Scientist: The target is the fungal protein Secreted in xylem 5, or possibly one domain of it: MVKFTATLVAALAVFAPAAEAKTCKKSLTYCGYILLQRGNYYDQIRGALSDAGKPNNDPNWINQSRFYCVGGSDGSIRYVDHCSNCKNGGNGHSDFC

The starting design is a 63-residue helical minibinder: QSEQQRRYFQNPENLRQFMQLLRDQPEPEEAIEAFERFLENYPGGDEAEKERMLRQFKRFLRQ

Structure prediction before any mutation:
């Protein structure tokens, strides 16, 4: 019974959909800092860097790496490469080194 | 998880590096909008904290 009360609180938090983070667009490539601006991608970025055997706690690697948006409701991403100066490609366009 | 993103940005150097990257937008208005979107998704921050961060970013843009 108590567990349903906690679930209801979590559901209420999710019930504010206008504040939901933007998911990445499938097949686009993003700079890390662009993903961080779009939503709560920090853990996903660290996971993608770790999966690729790259530094995952260095702000340069977090911000300046490019990530491919696999898609899906959770916005899954995969590491692509690391730029010296990752550039925003604009709405609807992949980011680039 | 989401608290880890907040802790990452509570480090002043991490926040400054992020702000520098957002400042390099073509238009200052776009930089402000990007930072506002970031704040909308900023986990765990209350309105006063977000307001201070936005003022900090606006000051940063004027430098």
């Amino acid at each position: 019974m108590v567990k349903f009360t906690a679930t209801l609180v979590a559901a209420l938090a999710v019930f504010a959909p206008a504040a939901e983070a933007k998911t990445c667009k499938k097949s686009l490539t993003y700079c890390g800092y662009i993903l961080l601006q779009r939503g709560n991608y920090y853990d996903q970025i660290r996971g993608a860097l770790s999966d690729a055997g790259k530094p995952n706690n260095d702000p340069n690697w977090i911000n300046q790496s490019r990530f491919y948006c696999v898609g899906g409701s959770d916005g899954s991403i995969r590491y692509v490469d690391h730029c010296s100066n990752c550039k925003n490609g604009g709405n609807g366009h992949s980011d680039f080194c | 998880q989401s608290e880890q993103q907040r802790r990452y940005f509570q480090n002043p150097e991490n926040l400054r590096q992020f702000m520098q990257l957002l400042r390099d937008q073509p238009e200052p208005e776009e930089a402000i909008e990007a930072f506002e979107r970031f704040l909308e998704n900023y986990p765990g921050g209350d309105e006063a904290e977000k307001e201070r961060m936005l003022r900090q970013f606006k000051r940063f843009l004027r430098q």

Where does it sit?

Colleague: On a largely helical patch including target Tyr33, Leu36, Gln37, Tyr42 and Pro59. All structures and outcomes here are computed, not measured.

Scientist: The first binder mutant changes phenylalanine 9 to isoleucine and alanine 34 to histidine. The originals, in helices 1 and 3, touch target Leu36 and Gln37 respectively. How does it compare with the start?

Colleague: It is predicted to fall far short, with no reliable pose. Isoleucine may cover Leu36 poorly, or histidine may crowd Gln37.

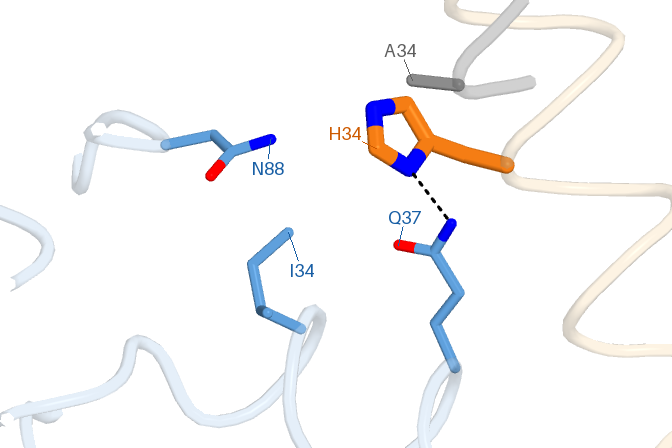
Alanine 34 to histidine near target Ile34, Gln37 and Asn88, with the old side chain gray, the new orange and target residues blue. These views use one predicted model apiece and draw its polar contacts as dashes; the text follows the consensus of the predictions, so the two can differ.

Scientist: Next come phenylalanine 18 to arginine and arginine 37 to glutamine. Phe18, in helix 2, lies against target Tyr33, Leu36 and Gln37, while binder Arg37 grazes that glutamine. Which way does binding move?

Colleague: Sharply downward in the prediction, and the placement becomes uncertain. A charge probably suits Phe18's largely nonpolar surroundings badly.

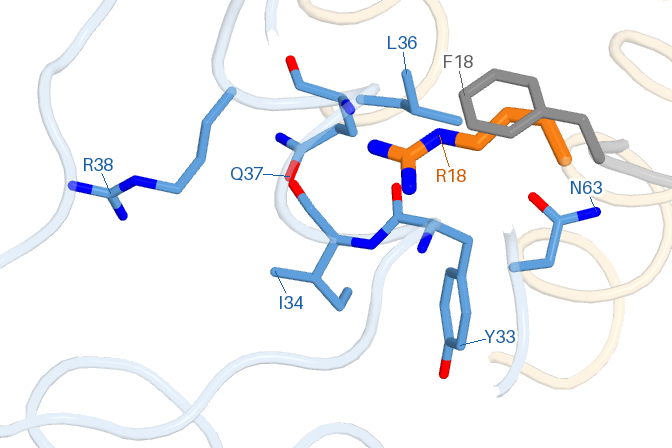
Phenylalanine 18 to arginine, overlaid on the earlier pose by target Tyr33, Leu36 and Gln37.

Scientist: Do phenylalanine 38 to leucine and glutamate 40 to lysine, in helix 3, damage the interface? Phe38 rests on target Gln37; Glu40 has no lasting contact.

Colleague: Yes, modelled binding suffers greatly, and no clear pose emerges. Leucine may not replace the ring's broad surface, though the charge reversal could also matter.

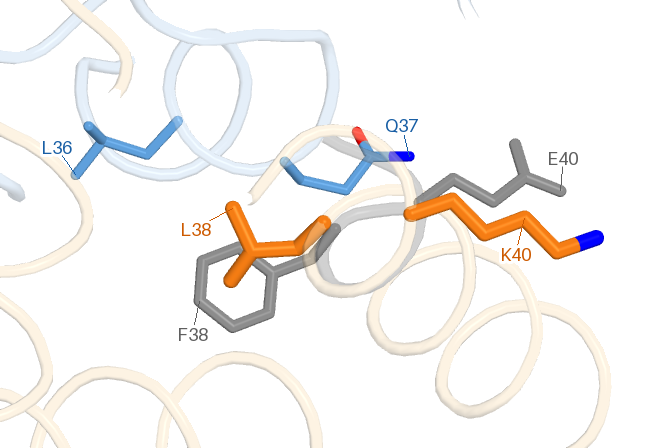
Phenylalanine 38 to leucine and glutamate 40 to lysine, overlaid near target Leu36 and Gln37.

Scientist: Would leucine 21 to methionine, with glutamate 40 to aspartate, raise or lower binding? Leu21, in helix 2, meets target Tyr33 and Asn63.

Colleague: Lower it, the prediction says. Methionine keeps those partners and adds target Gln64, while binder Gln17 and Leu22 reach target Pro59 and Tyr33. The contacts don't explain the decline.

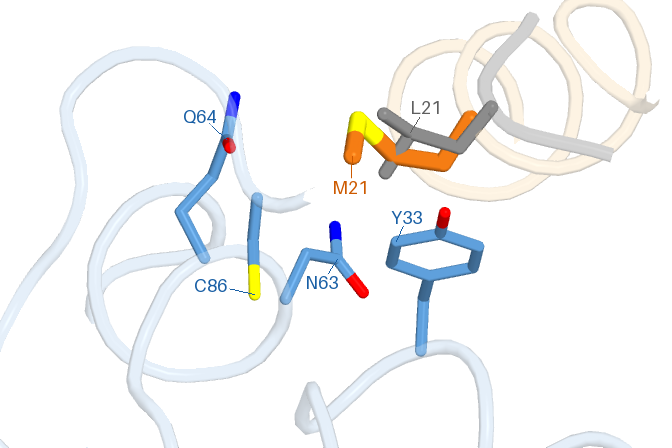
Leucine 21 to methionine beside target Tyr33, Asn63 and Gln64.

Scientist: Take tyrosine 8 to threonine, leucine 21 to threonine and asparagine 41 to histidine. Tyr8, in helix 1, nestles against target Tyr42, Pro59 and Ile62. Asn41, in helix 3, touches target Ala21 and hydrogen-bonds to target Arg38's backbone. Does this bind less or more avidly?

Colleague: Far less avidly, as computed, with no dependable placement. Threonine is probably too small to replace Tyr8, but no change is isolated.

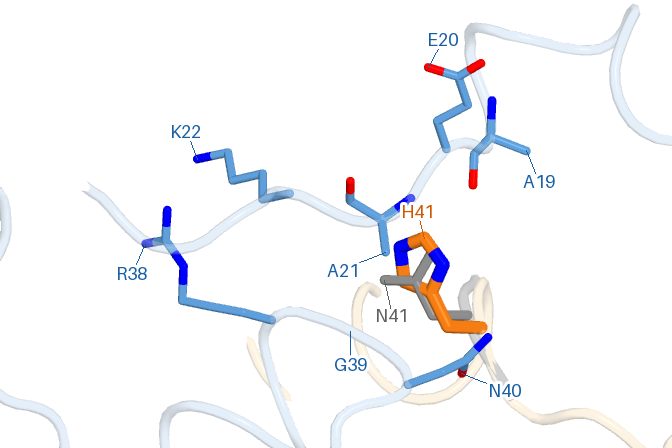
Asparagine 41 to histidine, overlaid near target Ala21, Arg38 and Gly39.

Scientist: How does tyrosine 8 to lysine compare, paired with asparagine 14 to glutamine? Asn14, in helix 2, only brushes target Pro59.

Colleague: It is expected to fall well below the start, and its pose is unresolved. A flexible, charged lysine seems a poor substitute for a ring among hydrophobic neighbours.

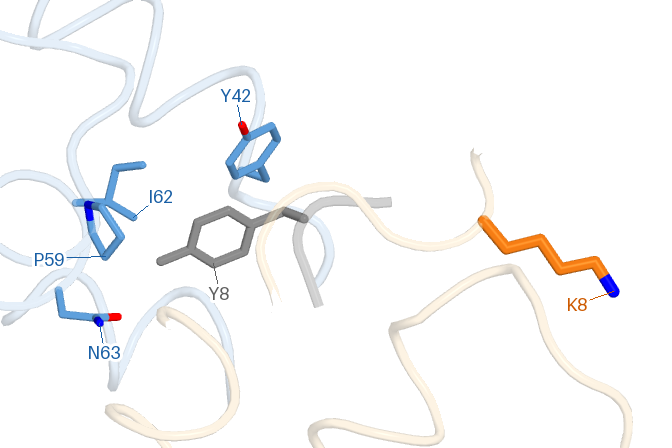
Tyrosine 8 to lysine, overlaid near target Tyr42, Pro59 and Ile62.

Scientist: Which direction for glutamine 5 to serine with leucine 21 to phenylalanine? Gln5, in helix 1, touches target Asn40 and Tyr42 and hydrogen-bonds to the target backbone at Tyr41 and Tyr42.

Colleague: Steeply downward for predicted binding, without a trustworthy pose. Serine may offer too little packing, or phenylalanine may crowd target Tyr33.

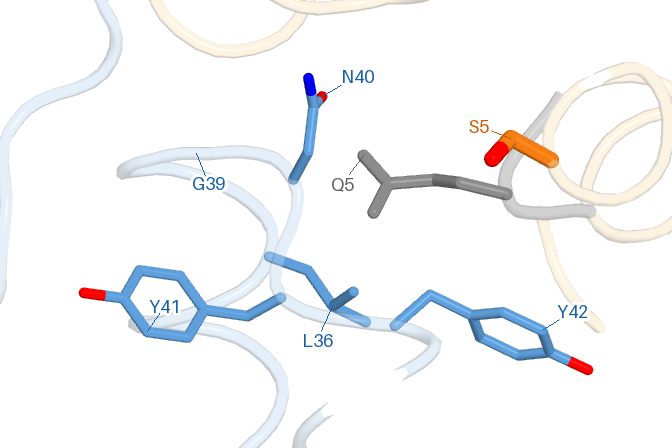
Glutamine 5 to serine, overlaid near target Asn40, Tyr41 and Tyr42.

Scientist: Do tyrosine 8 to valine and asparagine 41 to histidine do damage, at those contacts with target Tyr42 and Arg38?

Colleague: Yes, computed binding suffers badly, and the binder finds no definite position. Every Tyr8 replacement accompanies a large loss, suggesting the ring matters, although His41 could contribute here.

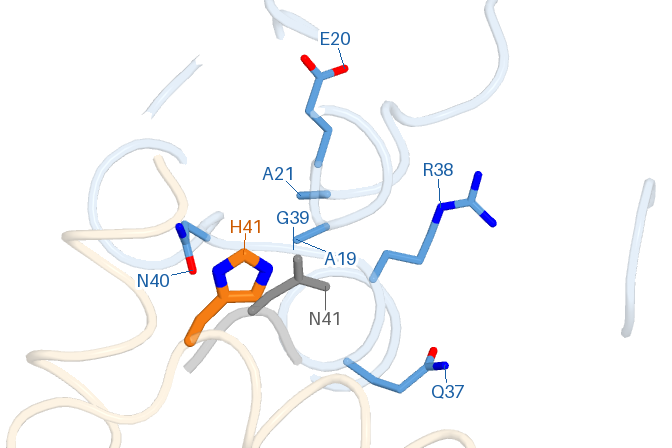
Asparagine 41 to histidine, overlaid near target Ala21, Gln37 and Arg38.

Scientist: Consider glutamine 5 to proline, phenylalanine 18 to tyrosine and leucine 21 to proline. The first position contacts target Tyr42, the others target Tyr33. Would they raise or lower binding?

Colleague: Lower it greatly, by the prediction. With three changes and no credible pose, the cause is unclear; one possibility is that tyrosine's hydroxyl is buried without a partner.

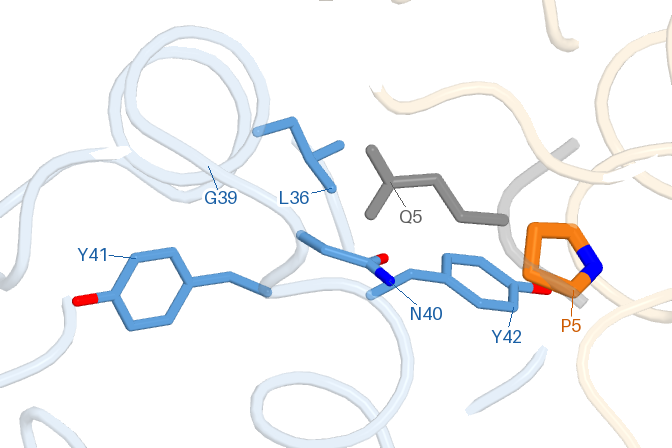
Glutamine 5 to proline beside target Asn40, Tyr41 and Tyr42.

Scientist: And leucine 21 to proline with lysine 58 to leucine? Leu21 touches target Tyr33 and Asn63; Lys58, in helix 4, has no regular target partner. Weaker or tighter?

Colleague: Tighter, as modelled, so this becomes the best design so far. Pro21 keeps only Tyr33. Binder Leu22 shifts from target Gln37 to Tyr33, and binder Asn41 hydrogen-bonds to that glutamine's backbone, while binder Phe18 and Gln25 lose target Gln37 and Asn88 respectively. Compact proline may reseat helix 2, though Leu58 could help too.

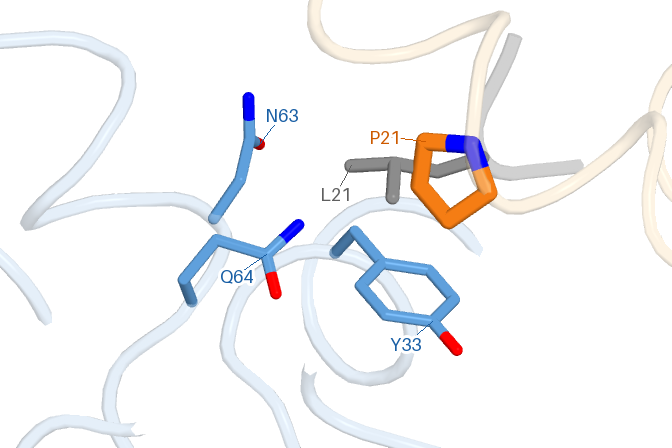
Leucine 21 to proline beside target Tyr33, Asn63 and Gln64.

Scientist: On that background, how does phenylalanine 18 to tyrosine with glutamate 36 to leucine compare? Phe18 now touches target Tyr33 and Leu36; Glu36, in helix 3, makes no persistent contact.

Colleague: Its predicted affinity falls far short, with no settled pose. Suspicion again falls on the hydroxyl, since burying a polar group is costly.

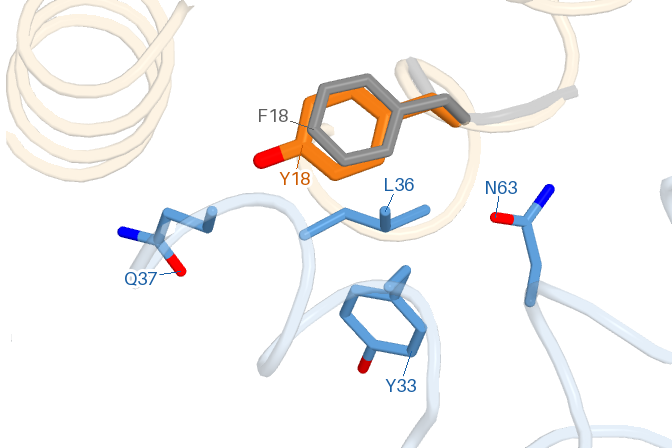
Phenylalanine 18 to tyrosine, overlaid near target Tyr33, Leu36 and Gln37.

Scientist: Now glutamine 4 to glutamate, glutamine 5 to proline and arginine 62 to glutamine. Gln4 touches target Tyr42 and Asp43, Gln5 hydrogen-bonds to the target backbone at Gly39, Tyr41 and Tyr42, and Arg62, in helix 4, lacks a stable contact. Which way does binding go?

Colleague: Upward in the prediction, and all three carry forward. Glu4 forms a salt bridge with target Arg46, and both it and Pro5 rest on Tyr42. Binder Ser2, Asn14 and Gln17 gain contacts with target Asp43, Pro59 and Asn63 respectively, while binder Ala34 and Asn41 lose hydrogen bonds. Charge pairing and proline against an aromatic ring may outweigh the lost bonds.

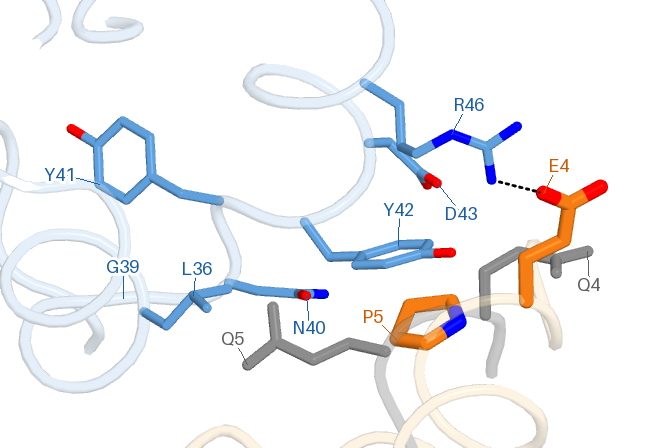
Glutamine 4 to glutamate and glutamine 5 to proline beside target Tyr42, Asp43 and Arg46.

Scientist: Do asparagine 14 to glutamine, glutamine 17 to serine and leucine 22 to methionine hurt? These helix 2 residues contact target Pro59, Asn63 and Tyr33 between them.

Colleague: Yes, predicted binding suffers heavily, and the binder sits differently. Gln14 meets target Gln64, Ser84 and Asn85, Ser17 hydrogen-bonds to Asn85, and Met22 touches target Gln37. The new contacts apparently cannot replace the old arrangement.

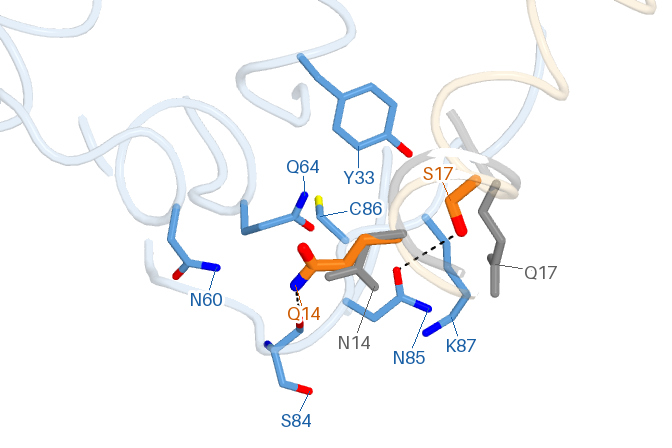
Glutamine 17 to serine and asparagine 14 to glutamine near target Gln64, Ser84 and Asn85, with the old binder laid onto the new pose.

Scientist: Would phenylalanine 18 to tyrosine with asparagine 41 to tryptophan raise or lower binding? Asn41 currently hydrogen-bonds to target Ala21's backbone and touches target Gly39.

Colleague: Lower it substantially, as computed, leaving the pose in doubt. Tyr18 is again suspect, and tryptophan may be too bulky against that target loop.

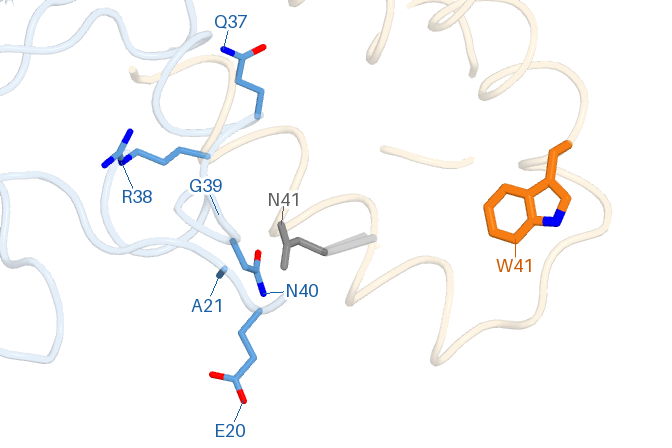
Asparagine 41 to tryptophan, overlaid near target Ala21, Arg38 and Gly39.

Scientist: What about proline 5 to isoleucine, phenylalanine 18 to histidine and glutamine 25 to methionine? Pro5 touches target Tyr42, and Gln25 skims target Asn88. Less or more avid?

Colleague: Much less avid, by prediction, with no convincing placement. Histidine may be too polar for Phe18's spot beside target Leu36, though the other changes could share the blame.

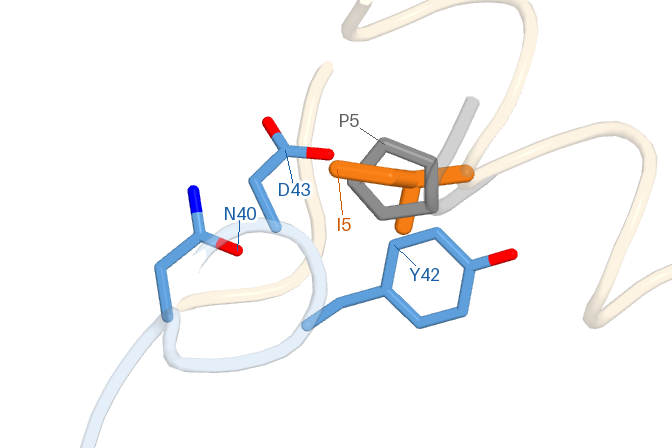
Proline 5 to isoleucine, overlaid near target Asn40, Tyr42 and Asp43.

Scientist: How does phenylalanine 9 to valine with arginine 37 to glutamine compare? Phe9 leans on target Leu36, and binder Arg37 hardly reaches target Gln37.

Colleague: It is predicted to trail the best design so far by a wide margin, with no firm pose. Valine, like isoleucine, is smaller than phenylalanine and branches near the backbone, so both may miss Leu36.

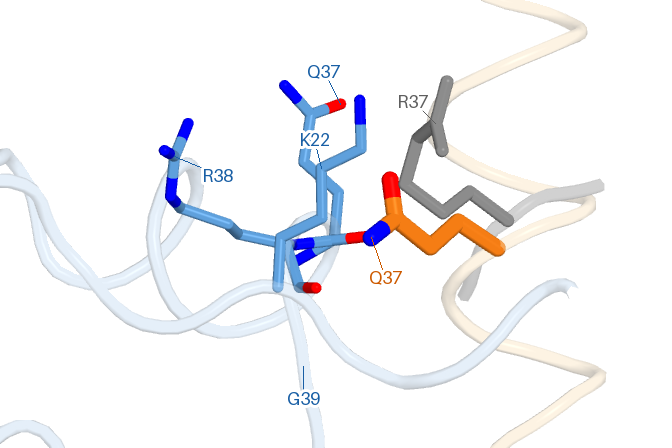
Arginine 37 to glutamine, overlaid near target Lys22, Gln37 and Arg38.

Scientist: And the direction for proline 26 to methionine with arginine 37 to glutamine? Pro26, in a loop, has no consistent contact, and Arg37 still only grazes the target.

Colleague: Upward: modelled binding improves, and both changes stay. Binder Gln37 hydrogen-bonds to target Arg38's backbone, while Met26 brushes target Ile34 and Asn88. Binder Phe18 regains target Gln37, and binder Gln25 engages target Lys87 and Asn88. A neutral amide may suit this basic neighbourhood, though neither change is isolated. Earlier losses with this glutamine probably reflect the accompanying changes at Phe9 and Phe18.

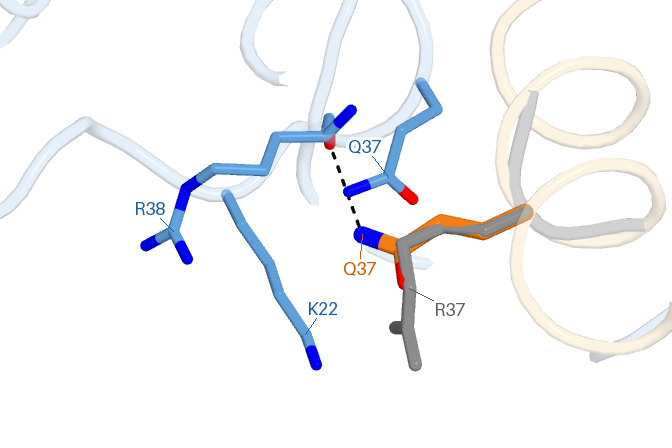
Arginine 37 to glutamine near target Lys22, Gln37 and Arg38, with the old binder laid onto the new pose.

Scientist: Which design is best overall?

Colleague: That one, carrying Glu4, Pro5, Pro21, Met26, Gln37, Leu58 and Gln62. It has a confidently modelled interface and is predicted to bind far better than the start: QSEEPRRYFQNPENLRQFMQPLRDQMEPEEAIEAFEQFLENYPGGDEAEKERMLRQFLRFLQQ

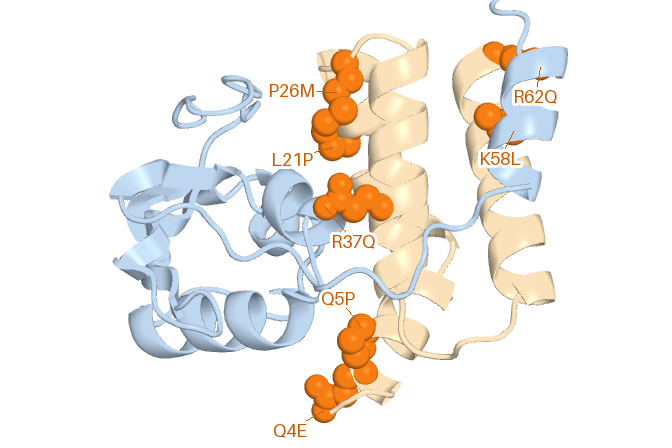
The final complex, with the target pale blue, the binder pale orange and side chains differing from the start as orange spheres.

Scientist: What does this target want from a binder?

Colleague: The predictions favor an aromatic core on the binder: Tyr8 against target Tyr42, Pro59 and Ile62, Phe9 against target Leu36, Phe18 across target Tyr33, Leu36 and Gln37, and Phe38 against that glutamine. Around it, they favor compact prolines at binder positions 5 and 21 against the target tyrosines, a small Ala34, and amides at 14, 17, 25, 37 and 41 for packing and backbone hydrogen bonds. Binder Glu4 may help, though its salt bridge is not among the final contacts.

They disfavor shrinking the core rings, adding polarity at binder position 18, or adding bulk at 21, 34 or 41. Every mutant combines changes, so each preference remains an inference.